Engineer: The target is an ACT domain-containing protein from Peptoclostridium, possibly just one domain of it, and the binder is an antibody Fv, numbered sequentially along each chain.

Target: MERMLSLKVESGMETLLRVVGVLRRKEFDIKNLQMDFSQCGGSSLLITLNDSEKQGLKQAIKQMEKLVDVYEITEFKGEN

Starting design: VH: QVQLVQSGAELKKPGASVKLSCKASGYTYKGYSMSWVKQATGQGLEWIGEIIVLADLAYYNEKFKGRATLTADKSTSTAYMELRSLRSEDSAVYFCARGEHRDDSAIWGTGTTVTVSS VL: DIQMTQSPSSLSASVGDRVTITCKASDHVGDNLAWYQQKPGQAPRLLISGASTLQTGVPSRFSGSGTGKDYTLTISSLQPEDFATYYCQQDYSDPSTFGGGTKVEIK

Structure prediction before any mutation:
Amino acid sequence: MERMLSLKVESGMETLLRVVGVLRRKEFDIKNLQMDFSQCGGSSLLITLNDSEKQGLKQAIKQMEKLVDVYEITEFKGEN
Amino acid sequence: QVQLVQSGAELKKPGASVKLSCKASGYTYKGYSMSWVKQATGQGLEWIGEIIVLADLAYYNEKFKGRATLTADKSTSTAYMELRSLRSEDSAVYFCARGEHRDDSAIWGTGTTVTVSS
Amino acid sequence: DIQMTQSPSSLSASVGDRVTITCKASDHVGDNLAWYQQKPGQAPRLLISGASTLQTGVPSRFSGSGTGKDYTLTISSLQPEDFATYYCQQDYSDPSTFGGGTKVEIK
Repeated sequence: MERMLSLKVESGMETLLRVVGVLRRKEFDIKNLQMDFSQCGGSSLLITLNDSEKQGLKQAIKQMEKLVDVYEITEFKGEN
Repeated sequence: QVQLVQSGAELKKPGASVKLSCKASGYTYKGYSMSWVKQATGQGLEWIGEIIVLADLAYYNEKFKGRATLTADKSTSTAYMELRSLRSEDSAVYFCARGEHRDDSAIWGTGTTVTVSS
Repeated sequence: DIQMTQSPSSLSASVGDRVTITCKASDHVGDNLAWYQQKPGQAPRLLISGASTLQTGVPSRFSGSGTGKDYTLTISSLQPEDFATYYCQQDYSDPSTFGGGTKVEIK
């Protein structure tokens, strides 16, 4: 089942590279990534993934929480 | 350079509890996880769990769930592991370790020896 | 849980020998595999992360390789300071697990 995470992150390509690096390394099944680089003082990064017992939502939250560039993580069902 | 300073050796009786500390010194504690690893004498390494310090979220090996509690104090950069209902099998050296990260060196404390005997 | 089977459990080698240690996972670990060196009375020291990434300050005689479930640590020319016990660790899925260790003794 697809699940969505909303991250509040530092703006910039370096942050996106760190997030993508972890997602690739840990082999999450990513369906969509969206980031707004134009936002000043912080940005939103949306991650849509297929959930699973091994490399699903719970593990993704854990790995994103470990990044210094990530301030906040919320599971999101498309609400504003 | 980050260093992990662990609390001193503990001698406990079966049924007691122990709370071990692991203080990070050096630069920022931001974004770190702290893992705890058990090594009984002459044995291999066994992962107890991991706490994400800034989020105050802990993850446990099922083998230790219910007896272990991982906590952290961000203001003192100190992580704690409490182990309850001690058994003789809990006699071991307990290490804290900063979590592995691609751009980050793993750093291990020197270990705390816990001895559980009658 | 993913079991990590290390082999051999021990070996003896001479200075200058090429040493190979293997670690087999019971399930895919996706290169989330680390190698540690531990000397008596000391904490483990991270040598290699991500299956093949050599850590800062680790001599280039150490290398790691492998994919999926099968991983290898190689010491290309064994030195006297390399006698130790070596462990692999997977951090692909919780609980993180270690291999049983390989004790390397210098003849």

What is the site like?

Analyst: It is largely helical and rich in positive charge, including Arg25, Lys26, Lys62 and Lys66. It also offers acidic Glu27 and Glu65, and a strand running from Tyr71 to Ile73. The structures and binding effects here, however plausible, are computed rather than measured.

Engineer: VH Ala55, in CDR-H2, only grazes target Glu65. If it becomes Trp, which way does binding move?

Analyst: Upward, in the prediction. Trp55 hydrogen-bonds to the Glu65 backbone and lies against Glu65, Tyr71 and Ile73, probably covering surface that alanine cannot reach. VH Tyr59 also gains a hydrogen bond to Glu65. This becomes the running best.

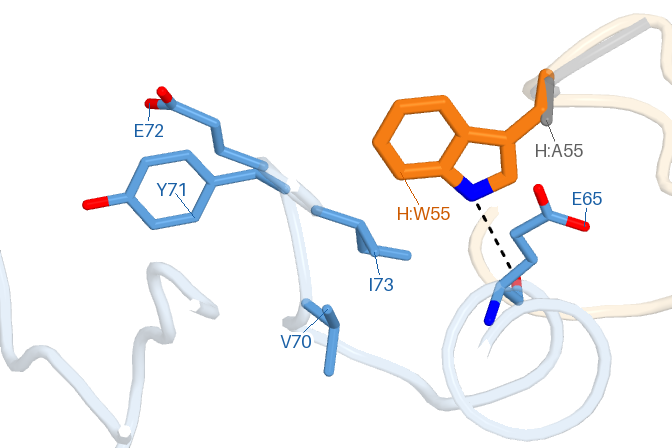
VH Ala55 to Trp near target Glu65, Tyr71 and Ile73, with the old side chain gray, the new orange and target residues blue. Each close-up shows one of several predicted models, with close polar atoms joined by dashes; the discussion ignores those that don't recur across predictions.

Engineer: VH Asp103 has no lasting target contact, and VL Asp91 makes a backbone hydrogen bond to Lys26. Where does VH Asp103 to Asn with VL Asp91 to Pro stand?

Analyst: Far behind the running best, with no reliable pose predicted. Losing two acids beside a basic surface could hurt, as could proline's constraint on CDR-L3.

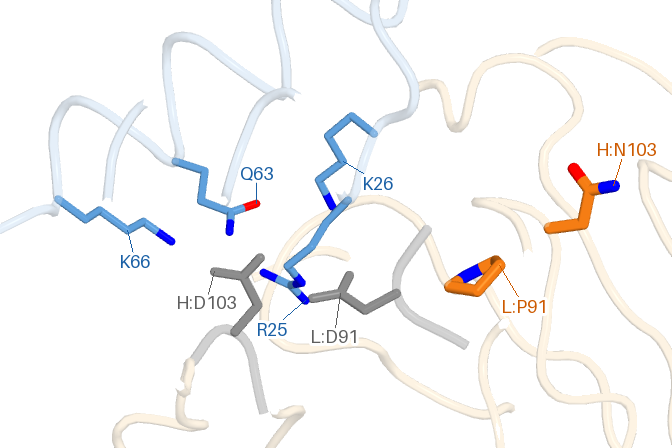
VH Asp103 to Asn and VL Asp91 to Pro, with target Arg25, Lys26, Gln63 and Lys66.

Engineer: VH Glu50 forms salt bridges with Lys62 and Lys66. Is Glu50 to Tyr worth pursuing?

Analyst: No, predicted binding is far worse, and the placement becomes uncertain. A bulky neutral ring presumably cannot replace a carboxylate serving two lysines.

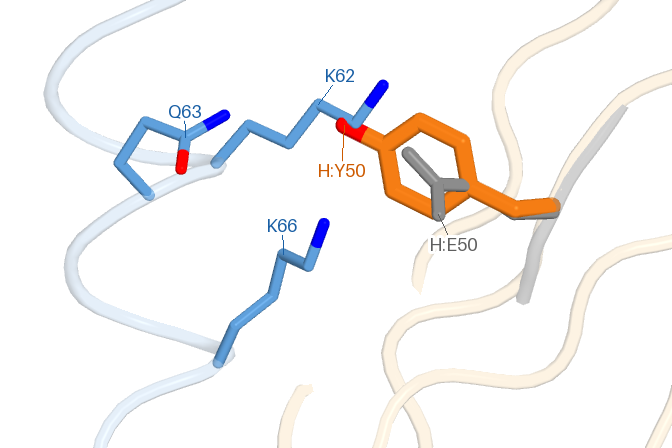
VH Glu50 to Tyr, overlaid on the earlier pose, with target Lys62 and Lys66.

Engineer: VH Ile52 rests against Glu65 and Lys66. What's the verdict on Ile52 to His?

Analyst: Strongly unfavorable, with no dependable complex modelled. A polar ring may fit poorly against the hydrocarbon stems of those side chains.

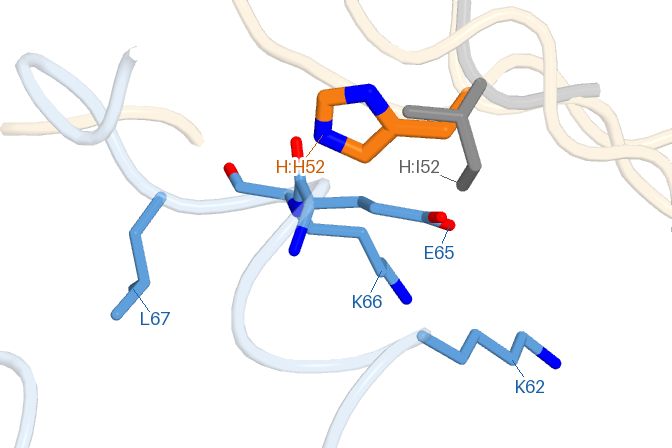
VH Ile52 to His, overlaid on the earlier pose, with target Glu65 and Lys66.

Engineer: VL Asn32 hydrogen-bonds to the Arg25 backbone and touches Lys26, while VL Ser93 brushes Gln55. How would binding shift with Asn32 to Trp and Ser93 to Tyr?

Analyst: It is predicted to weaken sharply, leaving no trustworthy pose. Two large rings together may crowd the interface, though neither can be singled out.

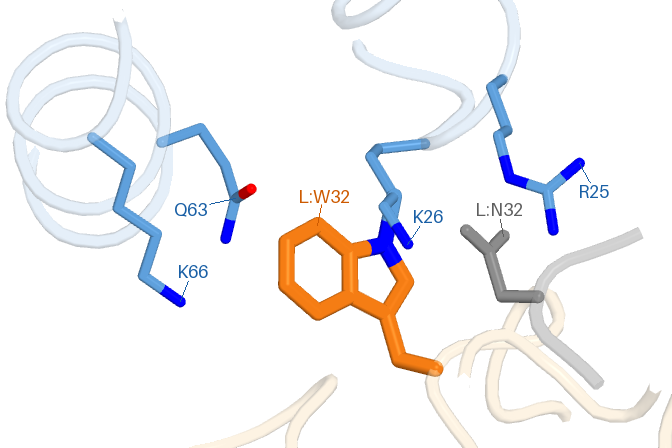
VL Asn32 to Trp, with target Arg25 and Lys26.

Engineer: VH Trp55 covers Glu65 and the strand, and VL Asp94 pairs with Lys62. Would Trp55 to Pro with Asp94 to Ser reinforce the interaction?

Analyst: No, the prediction has it badly undermined, without a settled orientation. Giving up both the aromatic contact and a salt bridge is the likely cost.

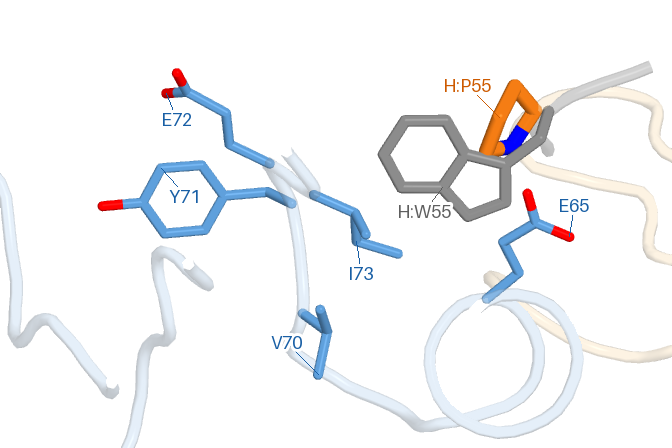
VH Trp55 to Pro, overlaid on the earlier pose, with target Glu65, Tyr71 and Ile73.

Engineer: VH Leu57 hardly reaches Glu65, and VH His101 holds no consistent contact. Where does binding go with Leu57 to Lys and His101 to Glu?

Analyst: Steeply upward, as computed. Lys57 lies along Glu65 and forms a salt bridge with it. Glu101 has no stable partner but may suit the positive surroundings, so the credit cannot be divided. Both enter the running best.

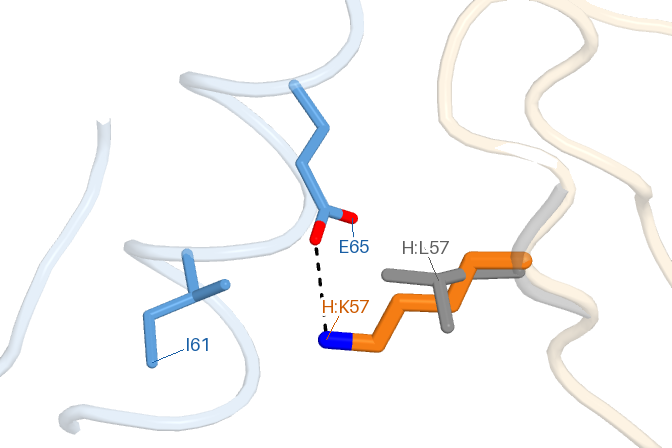
VH Leu57 to Lys, with target Ile61 and Glu65.

Engineer: VH Gly31, in CDR-H1, makes no regular contact. Where does Gly31 to Asn stand?

Analyst: About level in predicted binding. Asn31 touches Val68, apparently adding little, and the running best stays.

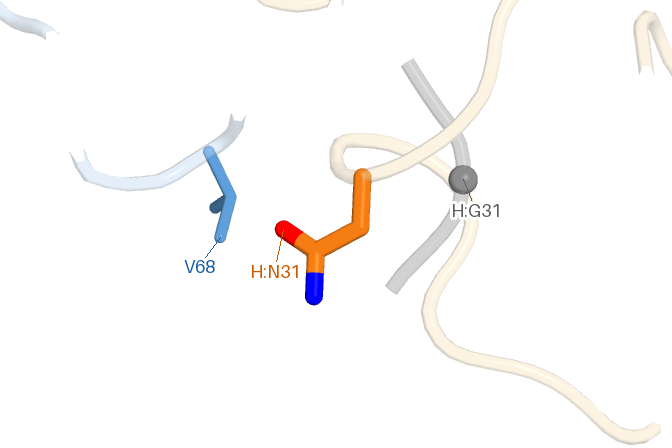
VH Gly31 to Asn, with target Val68.

Engineer: VH Trp55 now spans Glu65 and Tyr71 through Ile73, and VH Lys57 pairs with Glu65. Is reverting Trp55 to Ala and Lys57 to Leu worthwhile?

Analyst: No, modelled binding is far worse. Both residues merely skim Glu65, and VH Arg102 comes near the similarly charged target Arg18. Glu101 remains, so it seems unable to make up for the lost contacts.

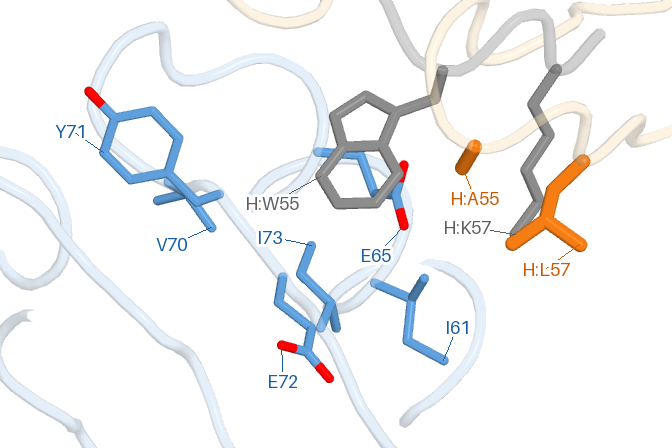
VH Trp55 to Ala and Lys57 to Leu, with target Glu65, Tyr71 and Ile73.

Engineer: VH Trp55 holds that same patch, and VL Asn32 bonds to the Arg25 backbone. What's the verdict on Trp55 to Pro with Asn32 to Asp?

Analyst: Much weaker predicted binding. Pro55 touches only Glu65, leaving the strand uncovered. Asp32 gains a salt bridge to Lys26 while VL Asp91 loses its own, so the new pairing probably just replaces the old.

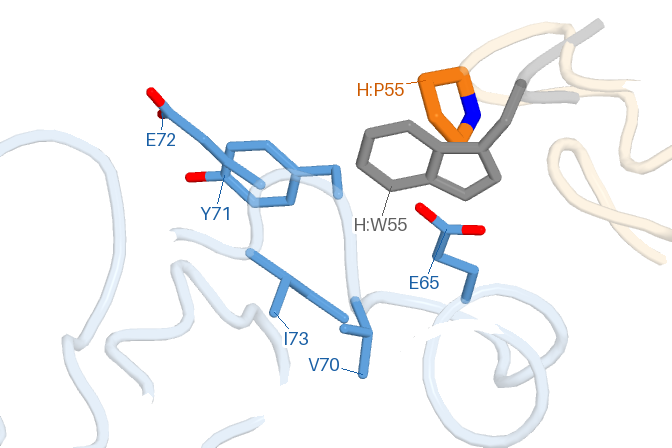
VH Trp55 to Pro, with target Glu65, Tyr71 and Ile73.

Engineer: VH Gly31 still lacks a partner, and VL Asp91 holds Lys26 by a salt bridge and a backbone hydrogen bond. How would Gly31 to Asn with Asp91 to Val shift binding?

Analyst: It is expected to strengthen, and both mutations join the running best. Asn31 meets Val68, and Val91 keeps the backbone bond. In CDR-H3, VH Glu101 gains a backbone hydrogen bond to Arg25, and VH Asp103 a hydrogen bond to Gln63. Since Asn31 alone changes little, Val91 or the combination may help that loop settle.

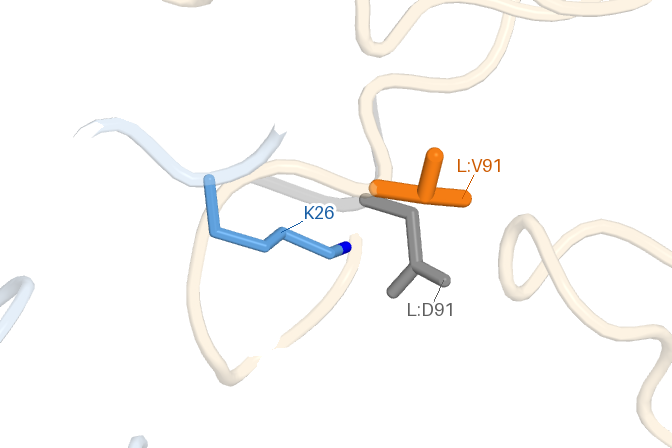
VL Asp91 to Val, with target Lys26.

Engineer: VH Arg102 lies against Arg25, positive beside positive, and VL Val91 bonds to Lys26 through its backbone. Would Arg102 to Tyr with Val91 to Arg reinforce binding?

Analyst: No, it is predicted to suffer. Both contacts persist, but VH Glu101 loses its bond to Arg25 and touches Leu67. Any relief from removing one repulsion may be outweighed by placing an arginine near Lys26.

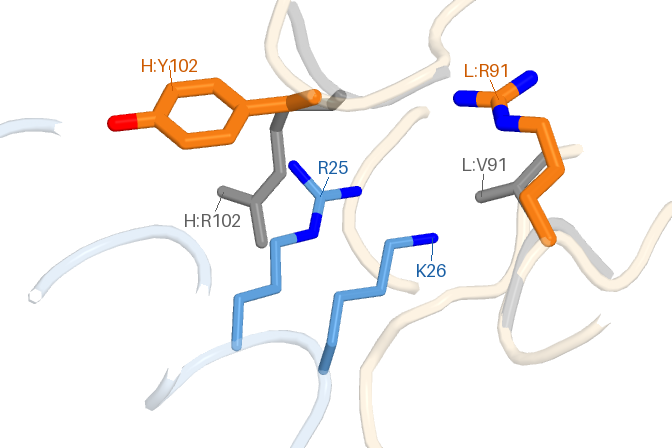
VH Arg102 to Tyr and VL Val91 to Arg, with target Arg25 and Lys26.

Engineer: VH Tyr59 contacts Lys58 and Lys62 and hydrogen-bonds to Glu65. VH Asp103 now pairs with Lys26 and Lys66 and bonds to Gln63. Which way does binding move with Tyr59 to Arg and Asp103 to Ile?

Analyst: Far downward in the prediction, with no convincing pose. Adding positive charge beside lysines and removing an acid that serves two of them could each contribute.

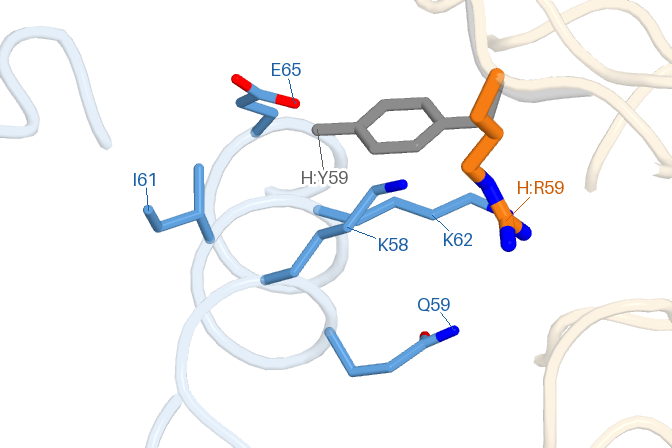
VH Tyr59 to Arg, overlaid on the earlier pose, with target Lys58, Lys62 and Glu65.

Engineer: VL Ser93 lightly brushes Lys54, Gln55 and Gln59. Where does Ser93 to Val stand?

Analyst: Roughly level with the running best, as modelled, so it is not kept. Val93 sits more closely against Lys54 and Gln55, but these polar neighbors may offer a hydrophobic group little reward.

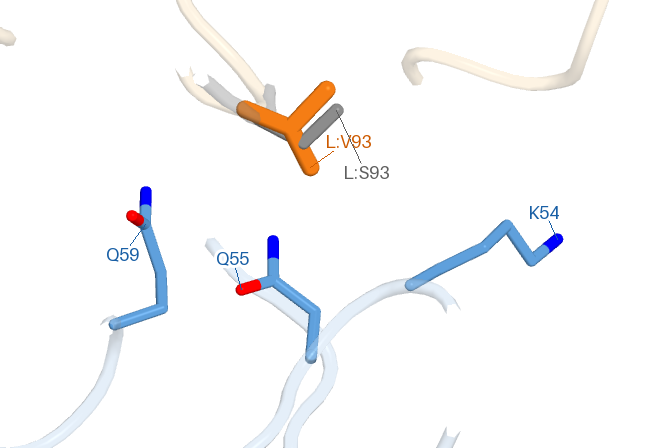
VL Ser93 to Val, with target Lys54, Gln55 and Gln59.

Engineer: VL His28 touches and hydrogen-bonds to Glu27, and VL Asn32 bonds to the Arg25 backbone. Is His28 to Arg with Asn32 to Tyr worth pursuing?

Analyst: Not for predicted binding, which hardly changes, so neither is kept. Arg28 forms a salt bridge with Glu27, while Tyr32 bonds to Arg25 and leans on it and Lys26. VL Tyr92 trades Glu27 for Lys26, and VH Glu101 loses its Arg25 bond. Gains and losses plausibly cancel.

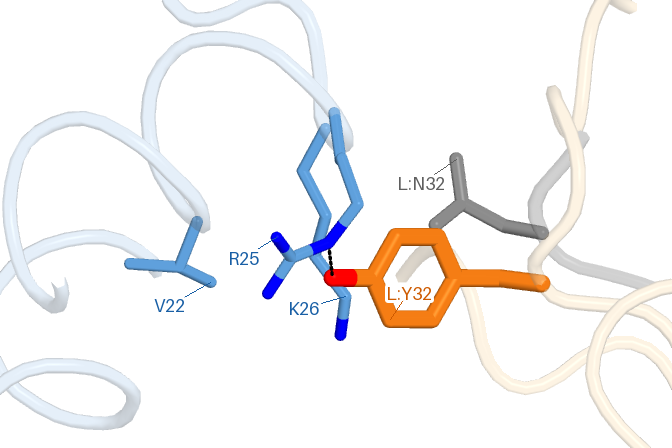
VL Asn32 to Tyr, with target Arg25 and Lys26.

Engineer: VL Tyr92 rests on Glu27 and Gln55, with a backbone hydrogen bond to Gln55. What's the verdict on Tyr92 to Gly?

Analyst: No real predicted change, and Tyr92 stays. Glycine preserves the backbone bond, suggesting the ring is dispensable. VL His28 loosens against Glu27 but gains a backbone bond to Lys54.

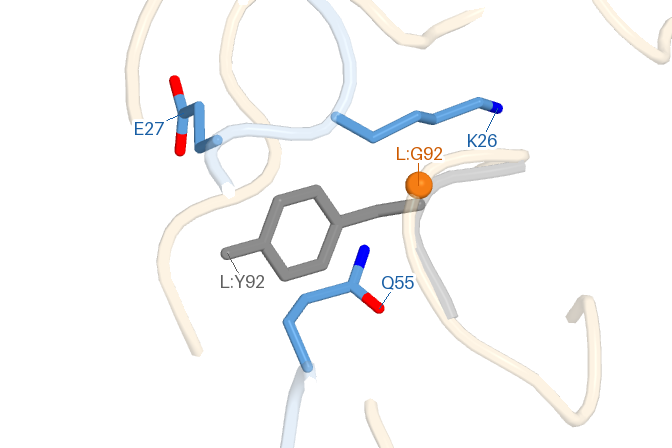
VL Tyr92 to Gly, with target Lys26, Glu27 and Gln55.

Engineer: Which design comes out best overall?

Analyst: The one from round eleven, carrying VH Asn31, Trp55, Lys57 and Glu101 with VL Val91. It has a confidently modelled interface and is predicted to bind far better than the start.

Final design: VH: QVQLVQSGAELKKPGASVKLSCKASGYTYKNYSMSWVKQATGQGLEWIGEIIVLWDKAYYNEKFKGRATLTADKSTSTAYMELRSLRSEDSAVYFCARGEERDDSAIWGTGTTVTVSS VL: DIQMTQSPSSLSASVGDRVTITCKASDHVGDNLAWYQQKPGQAPRLLISGASTLQTGVPSRFSGSGTGKDYTLTISSLQPEDFATYYCQQVYSDPSTFGGGTKVEIK

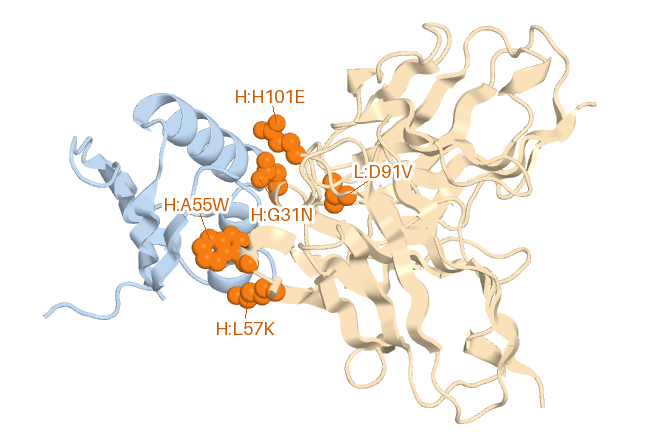
The whole final complex, with the target pale blue, the binder pale orange and side chains that differ from the start as orange spheres.

Engineer: So what does this target want from a binder?

Analyst: The predictions favor acids facing its lysines: VH Glu50 for Lys62 and Lys66 and, on evidence from paired mutations, VH Asp103 and VL Asp94. Around target Glu65, they favor hydrophobic VH Ile52, a large aromatic at VH 55 reaching the strand, and probably positive VH Lys57 beside Tyr59. VH Glu101 and VL Val91 and Tyr92 contribute backbone hydrogen bonds, while VL 92 and 93 tolerate some side-chain change.

They disfavor a ring in place of VH Glu50 or Ile52 and, less certainly, proline at VH 55 or VL 91, arginine at VH 59 or VL 91, and large rings at VL 32 and 93 together. An extra contact alone does not ensure better predicted binding, especially when it displaces another.